The target is a transcription regulator PadR N-terminal domain-containing protein from Bacteroidota.

Target sequence: MYKKLNDMENNTTSNEYVRGTLKTIVLNLLAEHDRMYGYEITQEVKDRTGGAIALTFGALYPVLHKLEQEGLLITESVEVDGRLRKYYSLTSPGNEVARAKTNDLERFVEAIKLLLAPRSLATD

Starting minibinder: GPDEIAVVITRLVDSVQEKGQLPHEIGEEFFDLYQLFLDTYREIQATGDEALKRRLRRKLIRLARAIIRVVRRAIRLARQ

A model of the two together, with the target as the first chain:
């Protein structure tokens, strides 16, 4: 595998928090939808977060590929307007992992909210 | 070669997407072509079959040219 291309793909995420949660974000979206293609994933994240999270193709592609290698995603190629479009959907193990990782991330977010909460609210 | 083409195309795609203003239809075409391009590139690296490599390299160049045409169209539309 070409190392420079891999390094560029790994370095195109917008921030470190997105990089650390991107697998969970992808799994969660695919658990909510029957199937999605890559552009659709980027648009759903942008739309749902009001643009606060913007995924690049370079950041998303390696994650999708790794999840497929791990047996958590399957792919289907469909002809659309004379082009092949690759759709992703969760396998049965992928659904289990998606559920578990989403729950773990939700608990982590709640814990972080407690740490960042103003102390005045806690002492009233 | 294929490695140099892949680096150039990936930089181009990231630059275009970071500006974030592609029309929806152009964005879909762009992603479809880029995904096929990367899959083709990976297949070239994975195979030991030289005849297949030659066919895939021709496909890779064709996809690179298609991506460039889409970018040129996006730039033209942005100037209107």
């Amino acid at each position: 595998m070409y190392k420079k291309l891999n390094d560029m793909e790994n370095n195109t995420t917008s921030n470190e928090y997105v990089r650390g949660t991107l697998k969970t974000i992808v799994l969660n979206l695919l658990a909510e939808h029957d199937r999605m293609y890559g552009y659709e994933i980027t648009q759903e994240v942008k739309d749902r977060t009001g643009g606060a999270i913007a995924l690049t193709f370079g950041a998303l592609y390696p994650v999708l590929h790794k999840l497929e290698q791990e047996g958590l995603l399957i792919t289907e190629s469909v002809e659309v307007d004379g082009r092949l479009r690759k759709y992703y959907s969760l396998t049965s193990p992928g659904n289990e992992v998606a559920r578990a990782k989403t729950n773990d991330l939700e608990r982590f977010v709640e814990a972080i909210k407690l740490l960042l909460a103003p102390r005045s609210l806690a002492t009233d | 070669g294929p490695d140099e083409i892949a680096v150039v195309i990936t930089r181009l795609v990231d630059s275009v997407q970071e500006k974030g203003q592609l029309p929806h239809e152009i964005g879909e075409e762009f992603f479809d072509l880029y995904q096929l391009f990367l899959d083709t590139y990976r297949e070239i690296q994975a195979t030991g079959d030289e005849a297949l490599k030659r066919r895939l390299r021709r496909k890779l160049i064709r996809l690179a040219r298609a991506i460039i045409r889409v970018v040129r169209r996006a730039i033209r539309l942005a100037r209107q």

Every structure and outcome here comes from computed predictions rather than measurements.

## Mutant 1: F31Q/D32L

Problem: Does F31Q/D32L, in binder helix 2, strengthen predicted binding?

Solution: No, predicted binding is far weaker, so the starting design remains our reference, the best so far. Its F31 packs against target Y39 and F57, and its D32 forms salt bridges with target R83 and R85. With ring and charge removed together, the binder cannot be placed reliably, and we cannot apportion the blame.

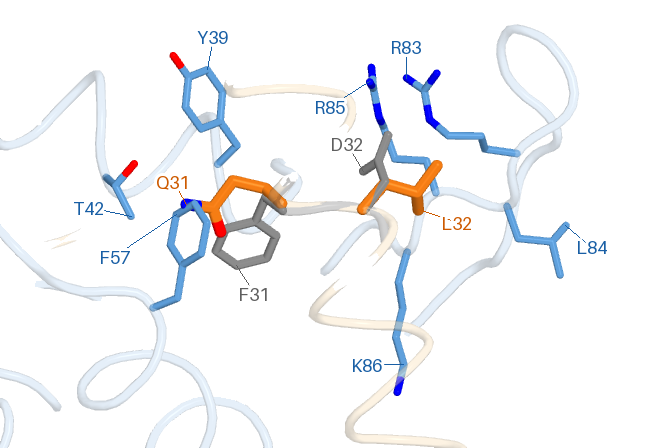
F31Q/D32L is overlaid on the reference pose near target Y39, F57, R83 and R85, with old side chains gray, new ones orange and target residues blue. These views use one predicted model apiece and draw its polar contacts as dashes; the text counts only contacts that most of the models share.

## Mutant 2: D32Y

Problem: Does D32Y improve modelled binding, or is it a liability?

Solution: It is a severe predicted liability. Tyrosine lacks the negative charge that pairs with target R83 and R85, which may explain why no convincing complex emerges.

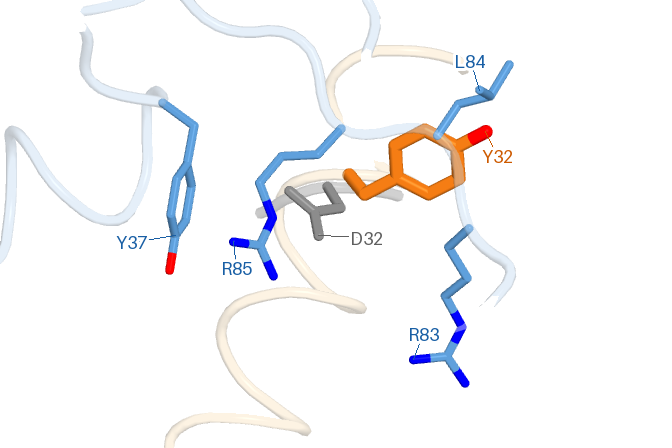
D32Y is shown with target R83 and R85.

## Mutant 3: R11V/E28F

Problem: Is computed binding enhanced by R11V/E28F?

Solution: No, it is predicted to be greatly diminished. In the reference, R11 on helix 1 touches target M8, while E28 on helix 2 hydrogen-bonds to target Y37 and rests against Y39. Both become hydrophobic, and the binder's placement turns uncertain. Either substitution could be responsible.

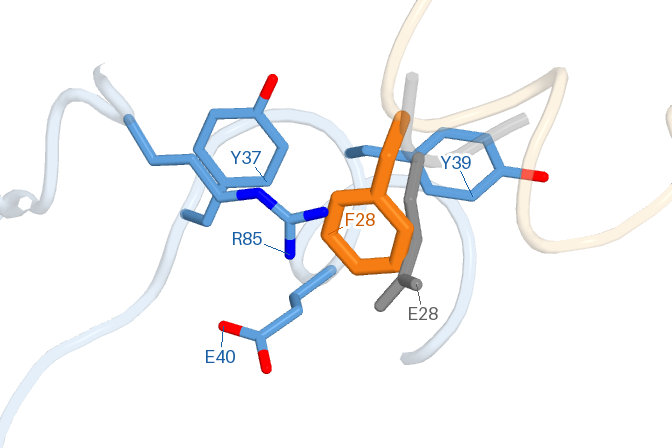
E28F appears beside target Y37 and Y39.

## Mutant 4: D39I

Problem: May I ask whether D39I, in helix 2, loosens the binder's predicted hold?

Solution: Yes, the modelled hold is reduced, with no dependable bound arrangement. Binder D39 hydrogen-bonds to target Y61 and forms a salt bridge with target K86. Isoleucine's side chain can do neither.

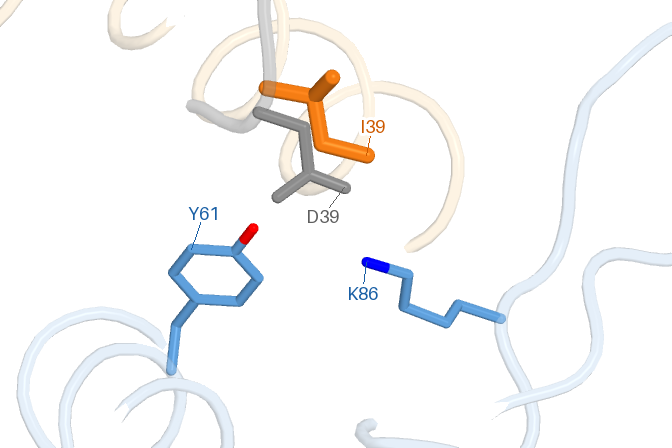
D39I is drawn with target Y61 and K86.

## Mutant 5: Q17I

Problem: Does Q17I, in helix 1, reduce expected affinity?

Solution: No, expected affinity stays about level, and we keep Q17. Isoleucine packs against target F57 where glutamine meets target T56. Elsewhere, binder D39 gains a backbone hydrogen bond to target Y61 while binder L36 leaves target L84, perhaps an even trade.

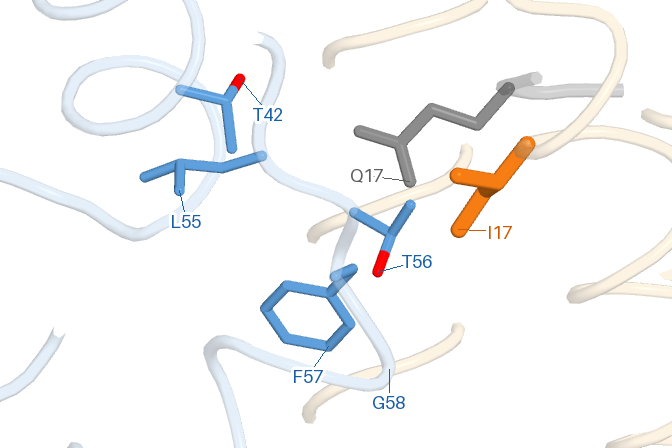
Q17I is shown near target T56 and F57.

## Mutant 6: D32W

Problem: Is the D32W mutant predicted to be the better binder?

Solution: No, it is predicted worse. Tryptophan lies against target R83 and hydrogen-bonds to the backbone of target L84, while binder D14 gains hydrogen bonds. These apparently cannot repay the lost salt bridges and the packing lost at target L84 and Y88.

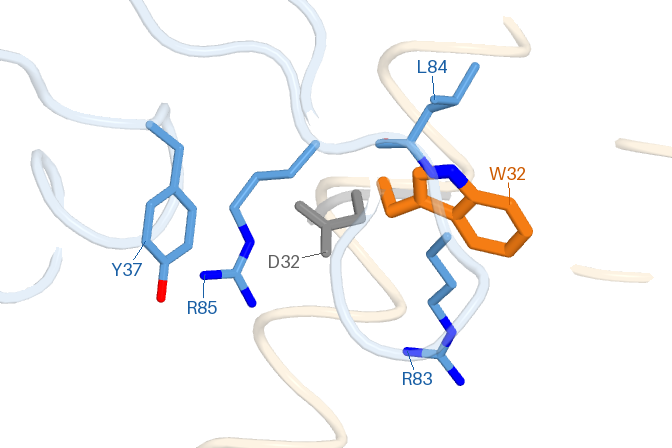
D32W appears with target R83, L84 and R85.

## Mutant 7: F30W

Problem: Does F30W, in helix 2, strengthen modelled binding?

Solution: No, modelled binding is about the same, so the reference stands. Neither ring contacts the target consistently. The binder shifts, gaining packing at target F57 but losing packing at Y37 and a hydrogen bond to Y61.

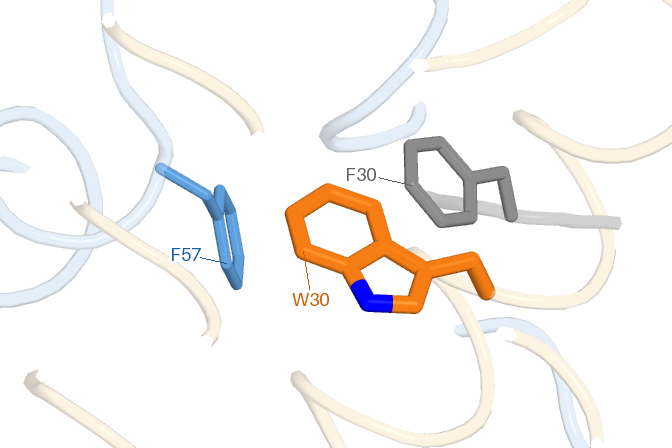
F30W is drawn beside target F57.

## Mutant 8: L38M

Problem: Does L38M, in helix 2, help predicted binding or harm it?

Solution: It greatly improves predicted binding and becomes the reference. Methionine keeps leucine's packing against target Y61 and adds a hydrogen bond to it from its own backbone. Binder D14 now reaches target T56 and hydrogen-bonds to the backbone of F57 and G58, although binder R42 loses its hydrogen bond to target Y61 and binder L36 leaves target L84. The flexible, unbranched side chain may let both helices settle more favorably.

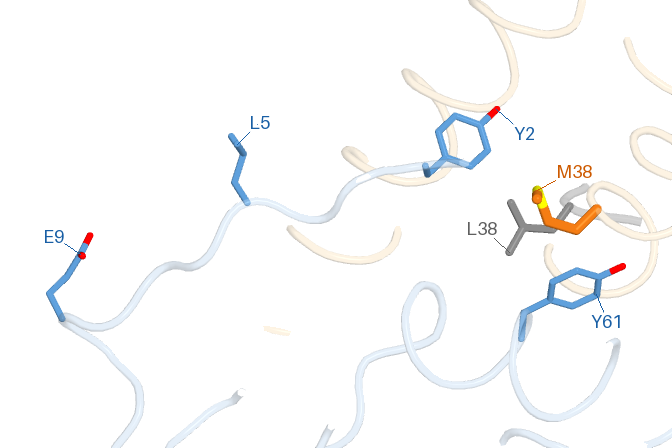
L38M is shown with target Y2, L5, E9 and Y61.

## Mutant 9: G27V

Problem: Is predicted binding enhanced by G27V, in helix 2?

Solution: No, predicted binding is diminished. Glycine only grazes target Y39 and F57, whereas valine packs against them. Yet binder F30 loses target F57 and binder F31 loses target L60, suggesting that the added bulk holds its neighbors away.

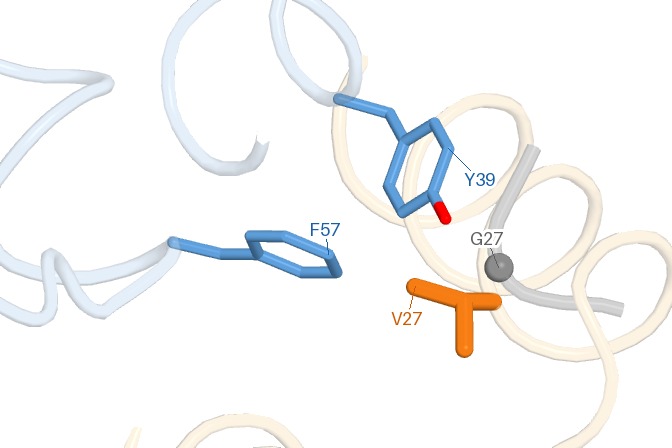
G27V appears near target Y39 and F57.

## Mutant 10: A6F

Problem: Would you expect A6F, in helix 1, to loosen the binder's hold?

Solution: Yes, the computed hold weakens. Neither residue engages the target steadily, but the binder moves and its D14 loses target T56, F57 and G58. The cost seems indirect.

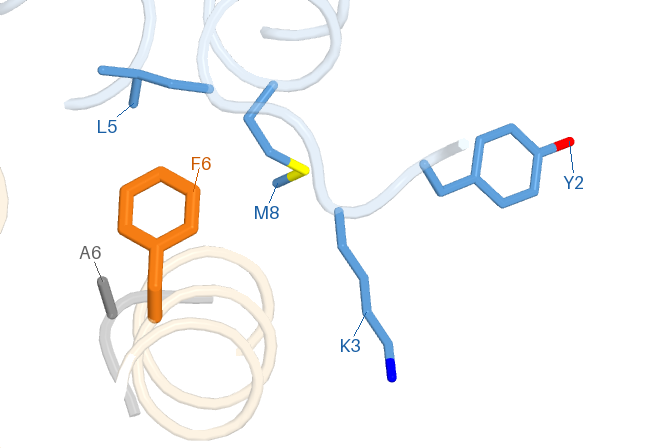
A6F is drawn with target Y2, K3, L5 and M8.

## Mutant 11: V7A

Problem: Does V7A, in helix 1, reduce computed affinity?

Solution: No, computed affinity is essentially unchanged, and V7 stays. Although V7 touches target M8 in the starting design, it has no lasting contact in the current reference, and alanine makes none either.

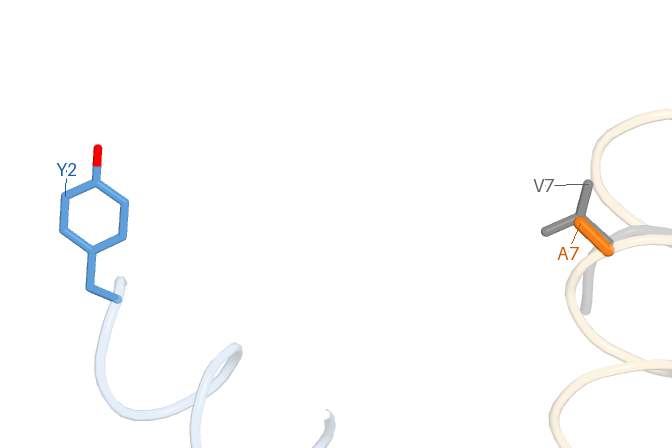
V7A is shown with target Y2.

## Mutant 12: Q21Y/F31W

Problem: Is Q21Y/F31W predicted to give the better binder?

Solution: Yes, it is predicted better, and both substitutions enter the reference. Binder W31 retains phenylalanine's contacts with target G38, Y39, F57 and L60 and extends to Y37, Y61 and L64, while binder E28 stops packing against target Y37. The larger ring plausibly fills this largely hydrophobic pocket better. Loop position 21 has no persistent target contact before or after, but neither substitution is tested alone, so credit stays with the pair.

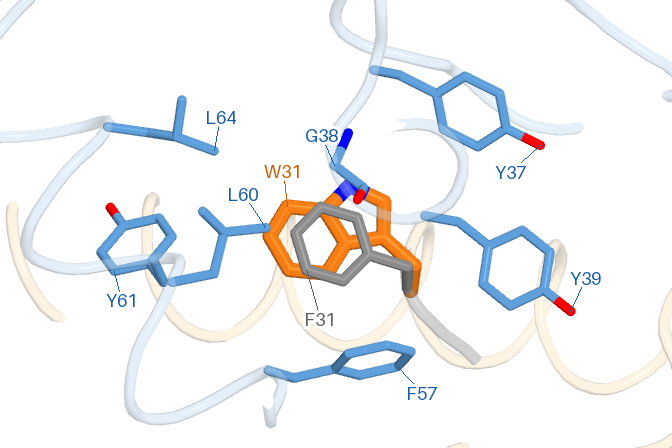
F31W appears among target Y37, G38, Y39, F57, L60, Y61 and L64.

## Mutant 13: D32R

Problem: Does D32R strengthen predicted binding?

Solution: No, predicted binding is far weaker, and the binder finds no reliable placement. A positive side chain replaces the acid paired with target R83 and R85, probably turning attraction into repulsion.

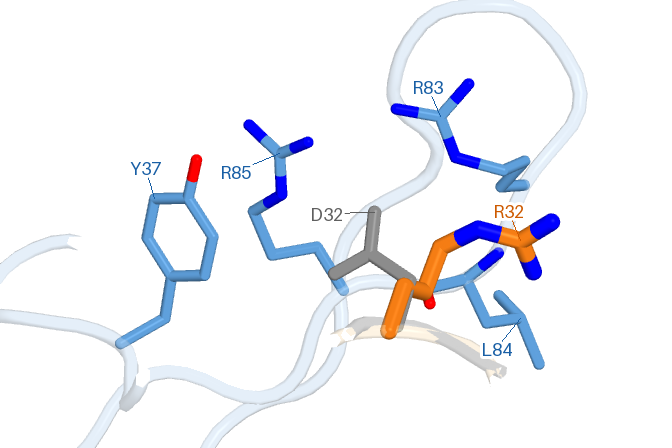
D32R is overlaid on the reference pose near target R83 and R85.

## Mutant 14: F30L

Problem: Does F30L improve computed binding, or is it a liability?

Solution: It improves computed binding and joins the reference. Leucine touches target F57, as phenylalanine does by this stage, and binder M38 regains its backbone hydrogen bond to target Y61. A smaller hydrophobic residue may let the helix seat more snugly.

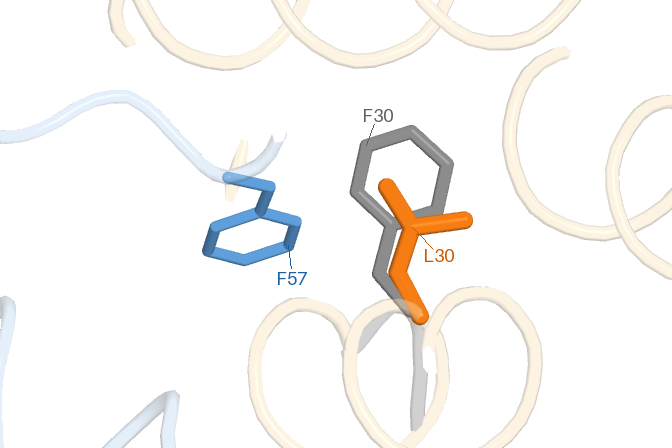
F30L is drawn beside target F57.

## Mutant 15: L30W

Problem: Is modelled binding enhanced by L30W?

Solution: No, modelled binding is diminished. Both residues meet target F57, so the contacts alone do not explain why. Recall that tryptophan earlier ties with phenylalanine: leucine now outranks both, consistent with a preference for less bulk.

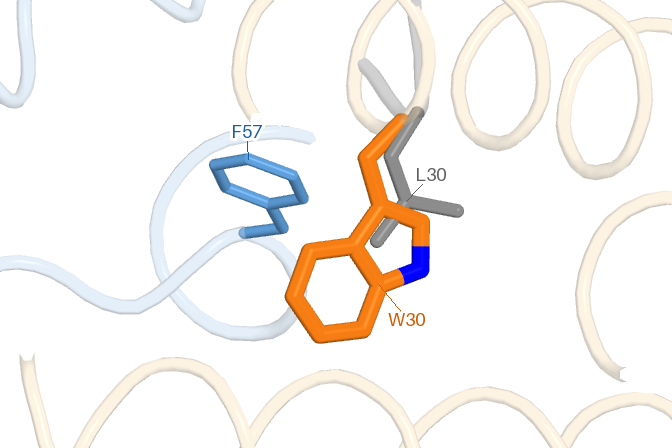
L30W is shown with target F57.

## Mutant 16: Y34F

Problem: May I ask whether Y34F, in helix 2, weakens the predicted hold?

Solution: No, the predicted hold is about the same, and we retain Y34. Either ring rests against target F57 and G58, suggesting that the hydroxyl contributes little.

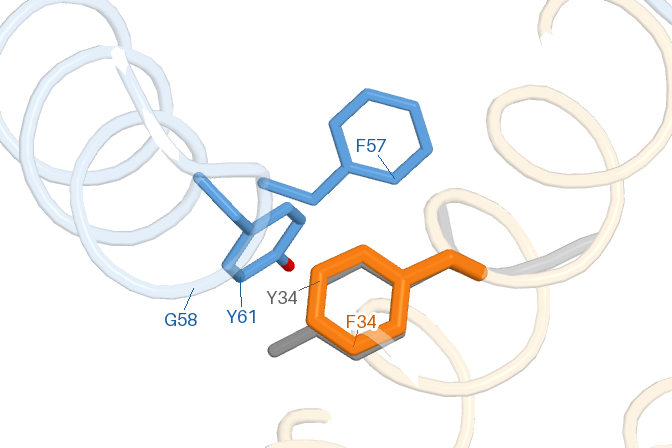
Y34F appears with target F57, G58 and Y61.

## Mutant 17: Q35E

Problem: Does Q35E, in helix 2, reduce expected affinity?

Solution: No, expected affinity is comparable, and Q35 stays. Amide and acid alike pack against target Y61, K86 and Y88 and hydrogen-bond to Y88. The added charge brings no evident benefit, even beside a lysine.

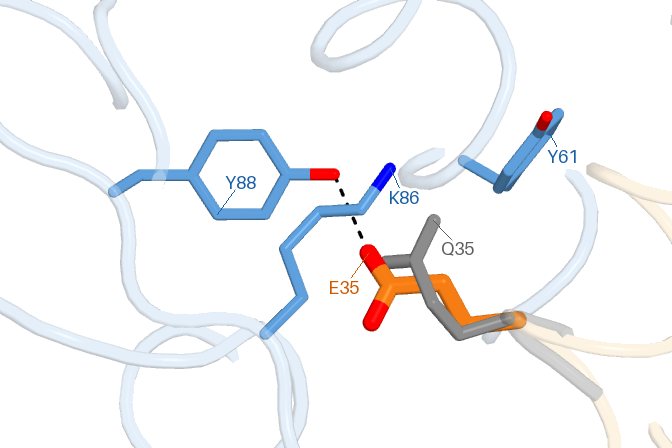
Q35E is drawn with target Y61, K86 and Y88.

## Mutant 18: E29D/D39S

Problem: Is E29D/D39S, in helix 2, predicted to give the better binder?

Solution: No, it is predicted worse. Binder position 29 trades packing against target R83 for a salt bridge. Binder S39 keeps the backbone hydrogen bond to target Y61 but loses aspartate's other contacts with Y61 and its salt bridge to target K86. Binder D14, D32 and M38 also lose contacts. Given D39I, losing that acid is the likelier cause, though the pair leaves this unproven.

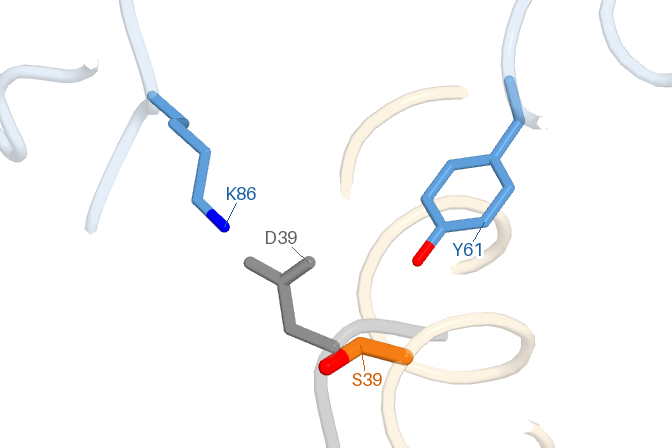
D39S is shown near target Y61 and K86.

## Mutant 19: E28M

Problem: Does E28M strengthen computed binding?

Solution: No, computed binding gets weaker. Methionine lies against target Y37 and Y39 but gives up glutamate's hydrogen bond to Y37. Binder H24 also loses its hydrogen bond to target Y39, and binder D32 its packing against target R85. These tyrosines seem to need polar partners as well as packing.

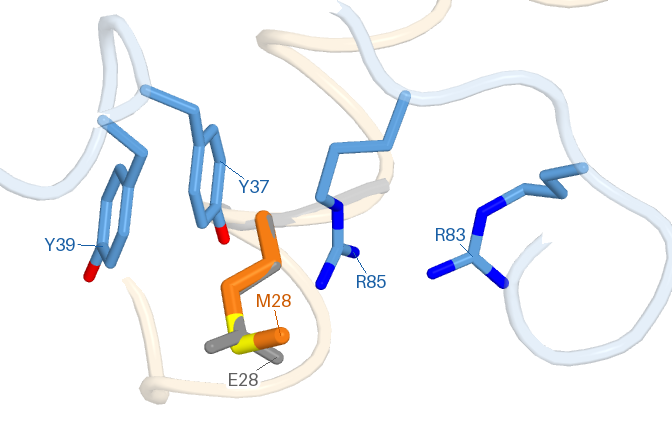
E28M appears with target Y37, Y39, R83 and R85.

## What the predictions favor

The best design overall carries Q21Y/F30L/F31W/L38M and is predicted to bind far better than the start.

Final sequence: GPDEIAVVITRLVDSVQEKGYLPHEIGEELWDLYQLFMDTYREIQATGDEALKRRLRRKLIRLARAIIRVVRRAIRLARQ

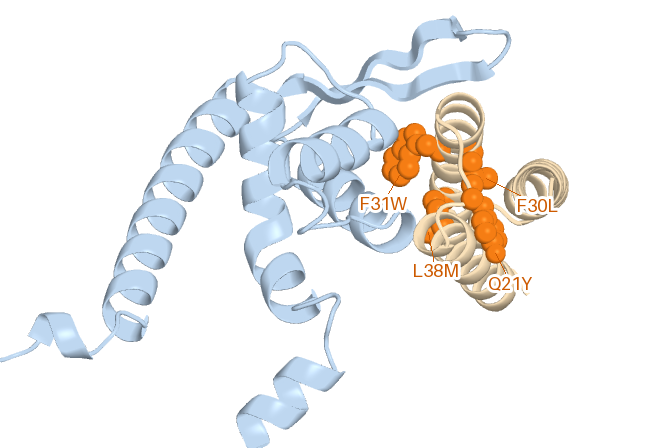
The final complex shows the target in pale blue and the binder in pale orange, with side chains that differ from the start as orange spheres.

The predictions favor a hydrophobic center on binder helix 2. Tryptophan at 31, tested only alongside Y21, reaches into the pocket lined by target Y39, F57, L60 and L64. Flexible methionine at 38 suits target Y61, while leucine at 30 and an aromatic ring at 34 cover target F57.

Around that center, they favor acids on the binder: D32 for target R83 and R85, D39 for target Y61 and K86, and E28 for target Y37. Either glutamine or glutamate at 35 can hydrogen-bond to target Y88, and D14 on helix 1 engages the target backbone at F57 and G58.

They disfavor added bulk at binder positions 6 and 27, aromatic rings in place of L30, and trading the acids at 28, 32 or 39 for hydrophobic side chains. The warning is clearest at D32, where every replacement tried lowers predicted binding.